# Side-chain edits in a minibinder for partition protein C

The target is bacterial partition protein C.

Target sequence: MAMTEKRATVTVPIVRELASAGAIESVVVRMDEAGQGLIAVIRTAAGERIFSAARTGVRYFQSVDGAISALQVCGLSKFEVDANGWVPRTKRGKQTELDI

Starting binder: GGEDEDDDDDDDDEDEDKMLYEMAQQIFEIMQDALEKAKKNKGIDKKVIEELEKFVKKTKKEAKKQKSPKSYLKFLIQELKQLLQILKENQ

Folding the sequences together gives this model.
């Protein structure tokens, strides 16, 4: 029994093609609610989907730089960052009691 | 996480075909989701919904005529782009 909701995802090659076609309306990099890391939310006229790796589900990033790098490979250069719940690397040391 | 992604292994033709079909399935799911959401939106003109239904139906039929996984994926990507354009123009 799957106790978690399936998440709508979109993979790198598809994002690349949509980016080249100008079909991506926005990209938001934000902390995932489960606390596993940053995710990239890709919006088109069809709605929102979460950036994923070709072999796995949701792609989690441990830094904004990593997320930007992956999105730039897809041909994307404009993104929003929602920093709610994200601790910048310059302050990561004080989060060690959270075990993540 | 300290994840090390050294995934430069692309000499496996059967795995490539499977991955292409999985990506194509995702495109198809995106198109189906978009159509279903548009059908539930009372603000969208019925003529547009009929156009979208016809477009998705034609896409399904033409996709079956594709001879290889690469052409199948490429076709679906092109059709997705056009579907998104139709939605954009009618919002």
């Amino acid at each position: 029994m799957a106790m978690t909701e399936k998440r709508a995802t979109v993979t790198v090659p598809i994002v690349r093609e949509l980016a080249s076609a100008g079909a991506i309306e926005s990209v938001v990099v934000r902390m995932d609610e489960a606390g596993q890391g940053l995710i990239a939310v890709i919006r088109t006229a069809a709605g929102e989907r979460i950036f994923s790796a070709a072999r796995t589900g949701v792609r989690y990033f441990q830094s904004v730089d990593g997320a930007i790098s992956a999105l730039q490979v897809c041909g994307l250069s404009k993104f929003e960052v929602d920093a709610n719940g994200w601790v910048p690397r310059t302050k990561r040391g004080k989060q060690t009691e959270l075990d993540i | 996480g300290g994840e090390d992604e050294d995934d430069d292994d692309d000499d496996d033709d059967e795995d490539e075909d499977k991955m292409l079909y999985e990506m194509a399935q995702q495109i198809f799911e995106i198109m189906q989701d978009a159509l279903e959401k548009a059908k539930k939106n009372k603000g969208i003109d019925k003529k547009v919904i009929e156009e979208l239904e016809k477009f998705v139906k034609k896409t399904k039929k033409e996709a079956k005529k594709q001879k290889s996984p690469k052409s199948y994926l490429k076709f679906l990507i092109q059709e997705l782009k056009q579907l998104l354009q139709i939605l954009k123009e009618n919002q």

Every structure and binding outcome here was computed, and none was measured experimentally.

## 1. Positions 19 and 84

The first variant changed M to I at position 19 and L to F at position 84. It was a better predicted binder than the starting design.

On the binder's fourth helix, L84 had rested against target T44, A45 and A46. F84 gave up A46 but also reached target L18 and A23, plausibly because its ring covered more nonpolar surface. On the second helix, M19 had only grazed target A54, whereas I19 lay against R55. Either edit could have helped, and both went into the new baseline.

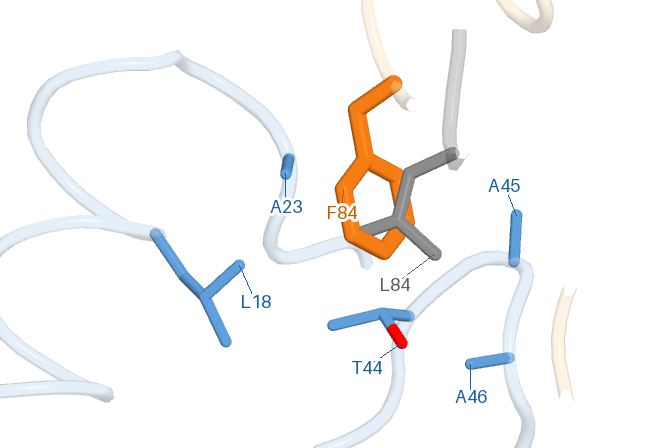
L to F at position 84 beside target L18, A23 and T44 to A46, with the old side chain gray, the new one orange and target residues blue. Dashes in these pictures mark polar contacts in a single prediction; the text goes by what most predictions agree on, which may be fewer bonds.

## 2. Positions 30 and 77

Changing I to Q at position 30 and I to K at position 77 gave a large predicted loss.

Q30 kept the isoleucine's contact with target R49, reached L18 and hydrogen-bonded to T44. K77 stayed against target E17, adding a salt bridge to it and a hydrogen bond to S20. Meanwhile, binder Q26 lost its bonds to the backbone of target T9 and T11. The new polar contacts may not have repaid the cost of shielding polar groups from water where isoleucines had been.

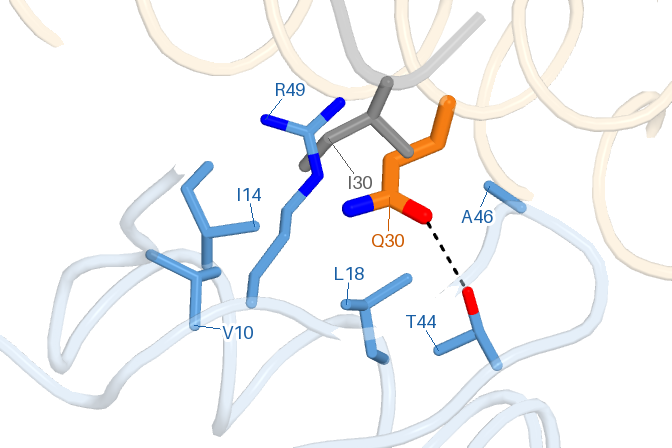
I to Q at position 30, with target L18, T44 and R49 among the surrounding residues.

## 3. Positions 27 and 84

This variant combined I to E at position 27 with F to V at position 84, and it was a far poorer predicted binder.

It could not be placed reliably on the target, so its contacts were unknown. In the baseline, I27 had touched target I14, an unfavorable neighbor for a charged carboxylate. Valine was also probably too short to span the patch F84 had covered. Either could explain the result.

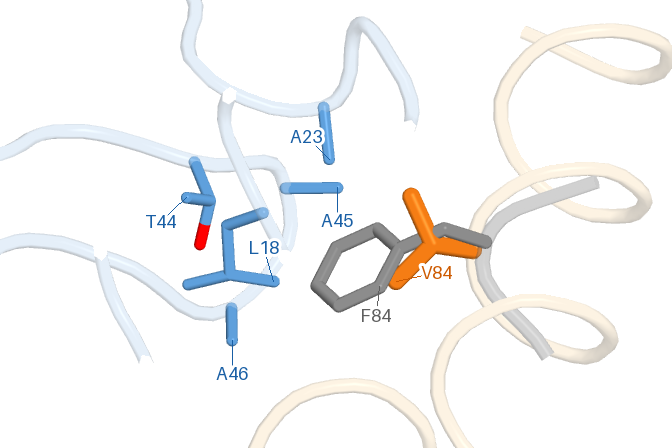
F to V at position 84, overlaid on the baseline pose near target L18, A23 and T44 to A46.

## 4. Positions 1 and 81

With G to M at position 1 and K to Y at position 81, the predicted effect was strongly negative.

Neither residue at position 1 held onto the target, making position 81 the likelier cause. K81 had lain along target E17 and A21, forming a salt bridge with E17 and a hydrogen bond with S20. Y81 exchanged all of this for contact with target A23. Lysine's flexible, positively charged side chain seemed better suited to this acidic helix face.

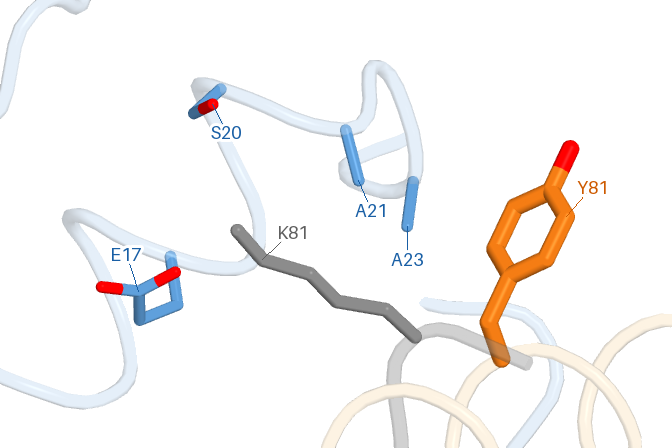
K to Y at position 81 alongside target E17, S20, A21 and A23.

## 5. Positions 34 and 84

Next came A to V at position 34 and F to A at position 84. The predicted loss was large.

No dependable binding arrangement emerged. Binder A34 had sat against target A46, where a branched valine might have been crowded. Alanine at 84 removed the ring that had bridged the target's helix and its T44 to A46 loop. The two effects could not be separated.

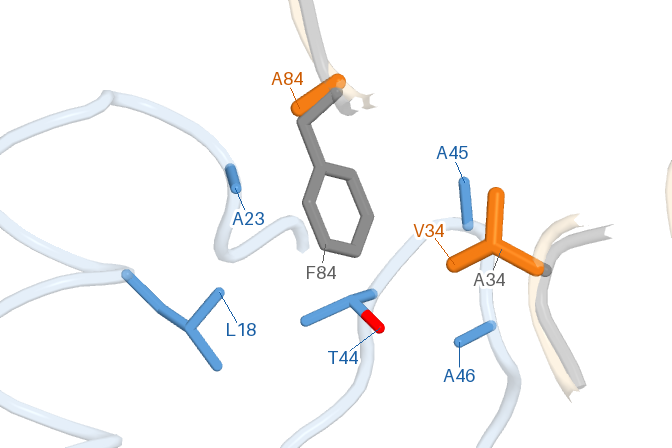
F to A at position 84 and A to V at position 34, superimposed on the baseline pose by target L18, A23 and T44 to A46.

## 6. Positions 80 and 84

The edits L to F at position 80 and F to V at position 84 produced a much poorer predicted binder.

Again, the modelled placement was too uncertain to read. L80 and F84 had both touched target L18 from successive turns of the binder's helix. Moving the ring one turn back did not make up for shrinking position 84, suggesting that the location of the bulk mattered.

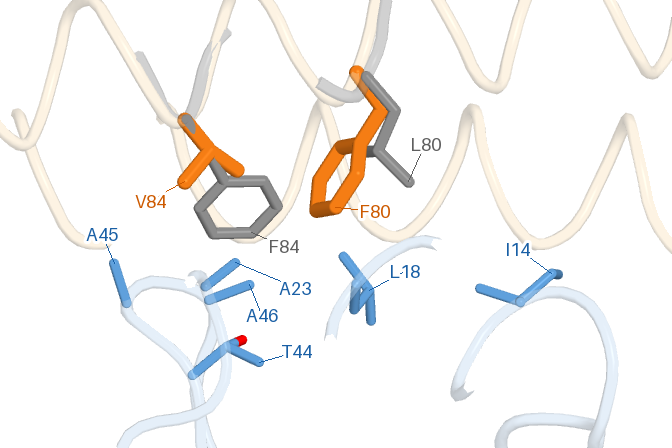
F to V at position 84 and L to F at position 80, set on the baseline pose near target I14, L18, A23 and T44 to A46.

## 7. Positions 28 and 37

Changing F to L at position 28 and K to N at position 37 brought a predicted gain.

K37 had leaned against target A46 and G47. N37 instead hydrogen-bonded to the backbone of A45 and A46. A short amide suits such a loop, whose small side chains leave the backbone accessible. Position 28 had no lasting target contact before or after, so N37 was the more visible explanation, though L28 could have acted through the binder's fold. Both edits joined the baseline.

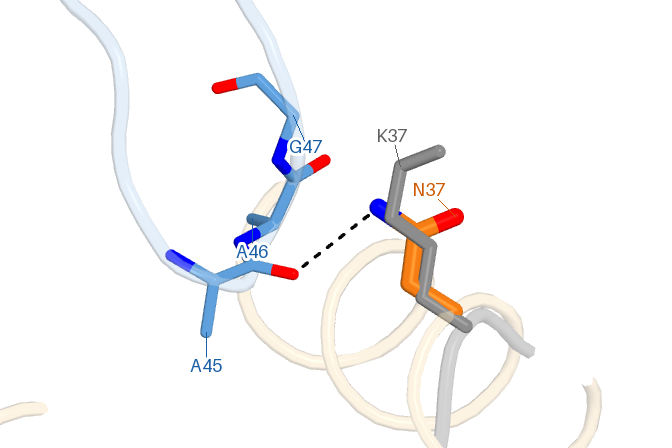
K to N at position 37 next to target A45, A46 and G47.

## 8. Positions 4 and 18

For D to G at position 4 and K to Q at position 18, the predicted effect was essentially neutral.

These binder positions, in the first and second helices, did not engage the target in either form. That fit the lack of change, and the baseline stayed as it was.

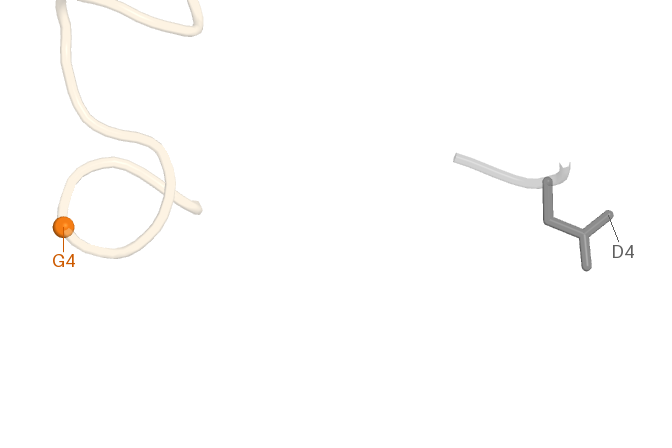
D to G at position 4, with the old binder laid onto the new pose and no target residue close enough to draw.

## 9. Positions 33 and 84

This variant carried D to E at position 33 and F to K at position 84. Its predicted effect was sharply negative.

The prediction gave no trustworthy complex. D33 had touched target A46 and formed a salt bridge with R49, and glutamate preserved that charge on a longer side chain. The more drastic edit put a charged lysine where F84 had met a largely nonpolar patch, making it the stronger suspect.

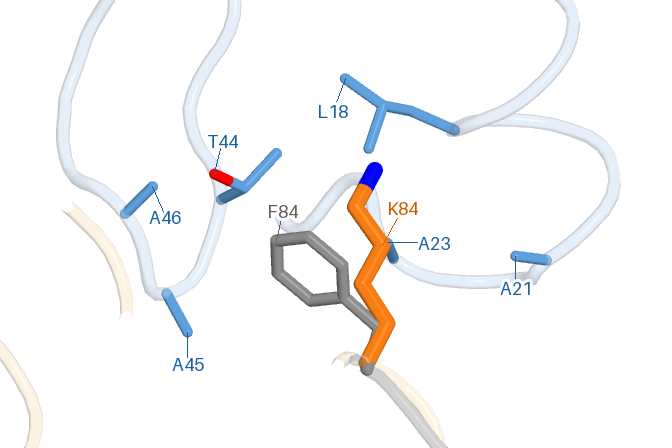
F to K at position 84, overlaid on the baseline pose among target L18, A21, A23 and T44 to A46.

## 10. Positions 26 and 36

Q to T at position 26, together with E to K at position 36, left predicted binding about the same.

Q26 had hydrogen-bonded to target T9 and T11 and touched V10 and I14. The shorter T26 kept only I14, while position 36 remained out of contact. A new salt bridge between binder E29 and target R49 may have compensated, or the glutamine's bonds may have been worth less than they looked. Neither edit was kept.

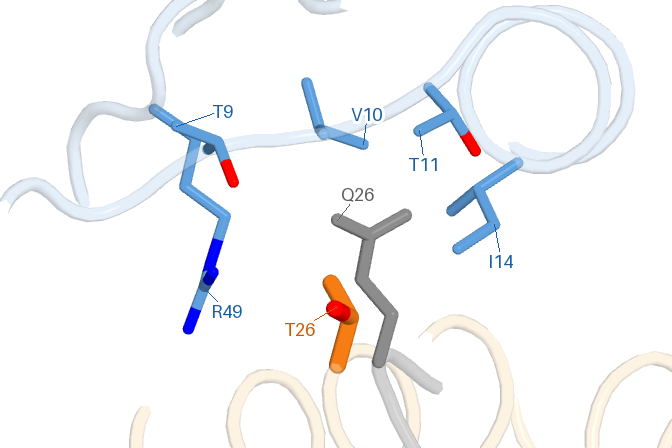
Q to T at position 26 with target T9, V10, T11, I14 and R49.

## 11. Positions 13 and 80

There was no clear predicted gain or loss from D to S at position 13 and L to I at position 80.

I80 met target L18 just as leucine had, consistent with a site accepting either similarly sized hydrocarbon. Binder position 13 stayed off the interface. Binder M23 picked up target I14 and E29 again paired with R49, but the baseline was retained.

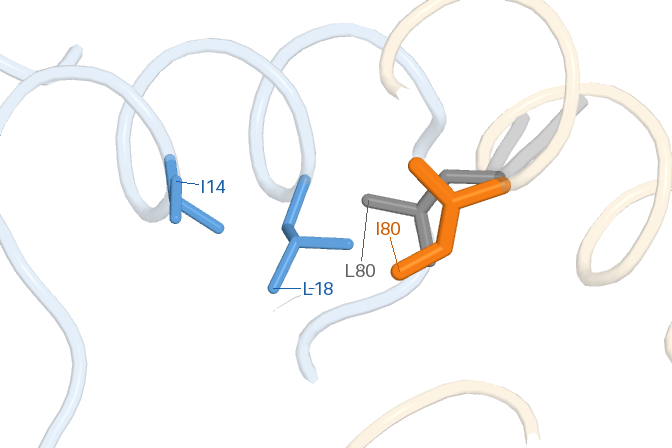
L to I at position 80 beside target I14 and L18.

## 12. Positions 77 and 79

After I to L at position 77 and E to K at position 79, the variant was a comparable predicted binder.

L77 kept the contact with target E17 and added I14, while position 79 made no persistent contact. Binder K81 lost its salt bridge to E17 as E29 gained one to target R49. These shifts may have balanced out, and the edits were not adopted.

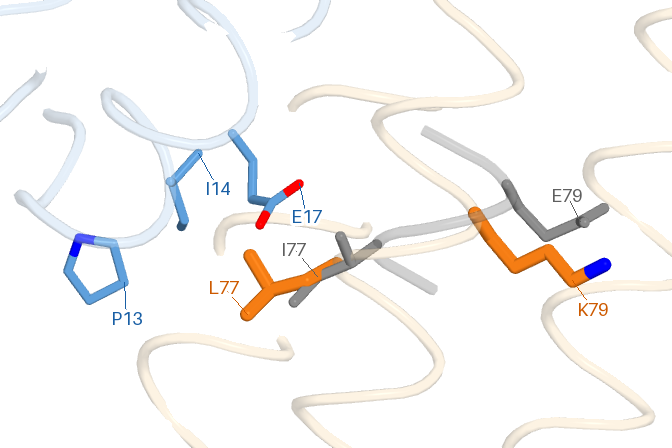
I to L at position 77 and E to K at position 79, near target P13, I14 and E17.

## 13. Positions 19 and 22

The predicted effect of I to E at position 19 and E to D at position 22 was negligible.

E19 lost the isoleucine's contact with target R55 and formed no stable salt bridge in its place. Position 22 went from brushing target A54 to brushing R55. This edge appeared to contribute little, which pointed to F84 as the main source of the first variant's gain. The baseline stood.

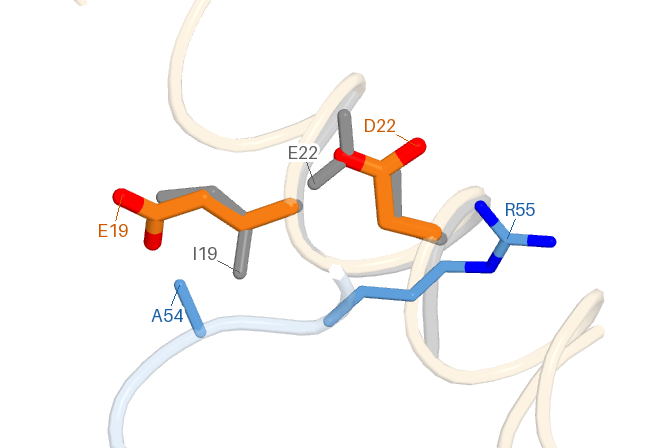
I to E at position 19 and E to D at position 22, by target A54 and R55.

## 14. Positions 27 and 80

Pairing I to P at position 27 with L to N at position 80 caused a large predicted loss.

P27 still touched target I14, but proline lacks the backbone NH that a helix needs and may have strained the binder. The polar N80 only skimmed target L18, which leucine had covered. Extra contacts elsewhere, including binder E29 with target R49, did not rescue the variant.

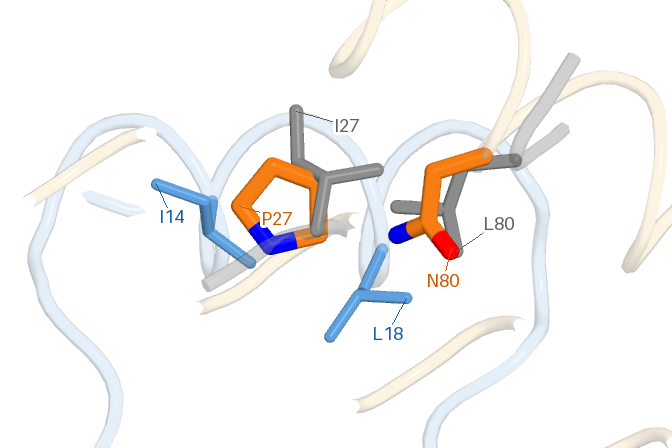
L to N at position 80 and I to P at position 27, with target I14 and L18.

## 15. Positions 19 and 84

With I to M at position 19 and F to W at position 84, the variant was a poorer predicted binder.

M19 settled against target A54 instead of R55. W84 touched the same target residues as F84, while nearby binder K81 lost contact with target A21. Since position 19 had tolerated glutamate, the larger ring may have been an awkward fit, although the contacts alone did not establish that.

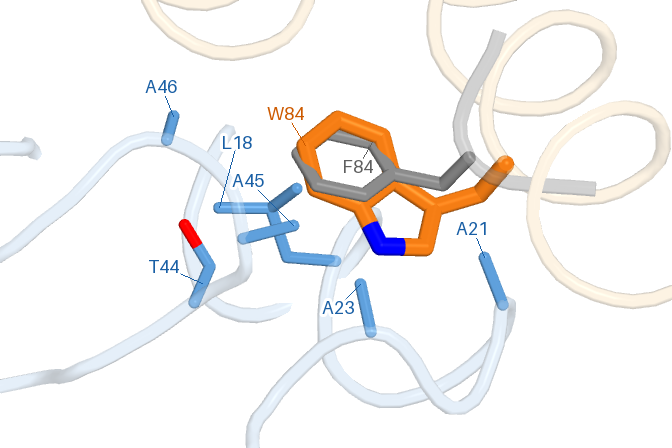
F to W at position 84 amid target L18, A21, A23 and T44 to A46.

## 16. Positions 29 and 37

The predicted effect was strongly negative for E to D at position 29 and N to D at position 37.

Both residues at position 29 made only glancing contact with target R49. D37 lost the asparagine's bonds to the backbone of target A45 and A46 and merely grazed the loop. Aspartate's side chain cannot donate hydrogen bonds and repels carbonyl oxygens, a likely reason for the loss. Binder K81 also let go of target S20.

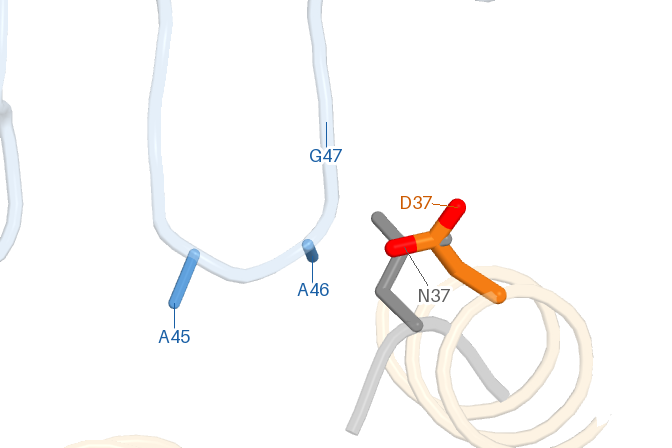
N to D at position 37 beside target A45, A46 and G47.

## 17. Positions 27 and 30

Changing I to F at position 27 and I to M at position 30 made a far poorer predicted binder.

F27 touched target E17 as well as I14, and M30 added L18 and A46 to R49. However, the binder shifted, and its Q26 lost target V10 and the backbone bonds to T9 and T11. The bulkier ring and longer chain probably disturbed the fit despite reaching more residues.

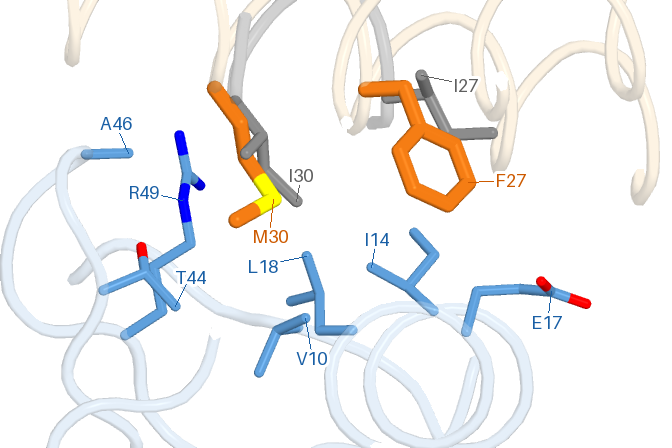
I to M at position 30 and I to F at position 27, with target V10, I14, E17, L18, A46 and R49 among their neighbors.

## What the predictions favor for this target

The best design was variant 7, carrying I19, L28, N37 and F84. It was a far better predicted binder than the starting design, with a confidently modelled interface.

Final binder: GGEDEDDDDDDDDEDEDKILYEMAQQILEIMQDALENAKKNKGIDKKVIEELEKFVKKTKKEAKKQKSPKSYLKFLIQELKQLFQILKENQ

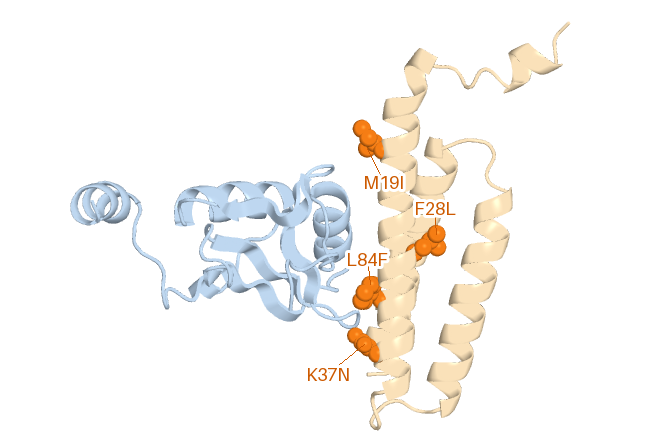
The whole final complex, with the target pale blue, the binder pale orange and side chains that differ from the start as orange spheres.

Because edits came in pairs, the preferences at individual positions are inferences. The predictions favor a nonpolar center on the binder's second and fourth helices. That means phenylalanine at 84 against target L18, A23, T44 and A45, leucine or isoleucine at 80 against L18, and either of those at 77 along E17. They also favor keeping isoleucine at 27 and 30, against target I14 and R49.

Around that center, they favor asparagine at 37 for the backbone of target A45 and A46, and lysine at 81 for E17 and S20. The best design also retained binder D33 paired with target R49 and a small A34 against A46. Positions 19, 22 and 26 appeared more forgiving.

The predictions argue against small, charged or oversized residues at 84, polar replacements at 27, 30, 77 or 80, proline at 27, aspartate at 37 and tyrosine at 81. They also discourage extra bulk at 27 and 30, even when it reaches more of the target.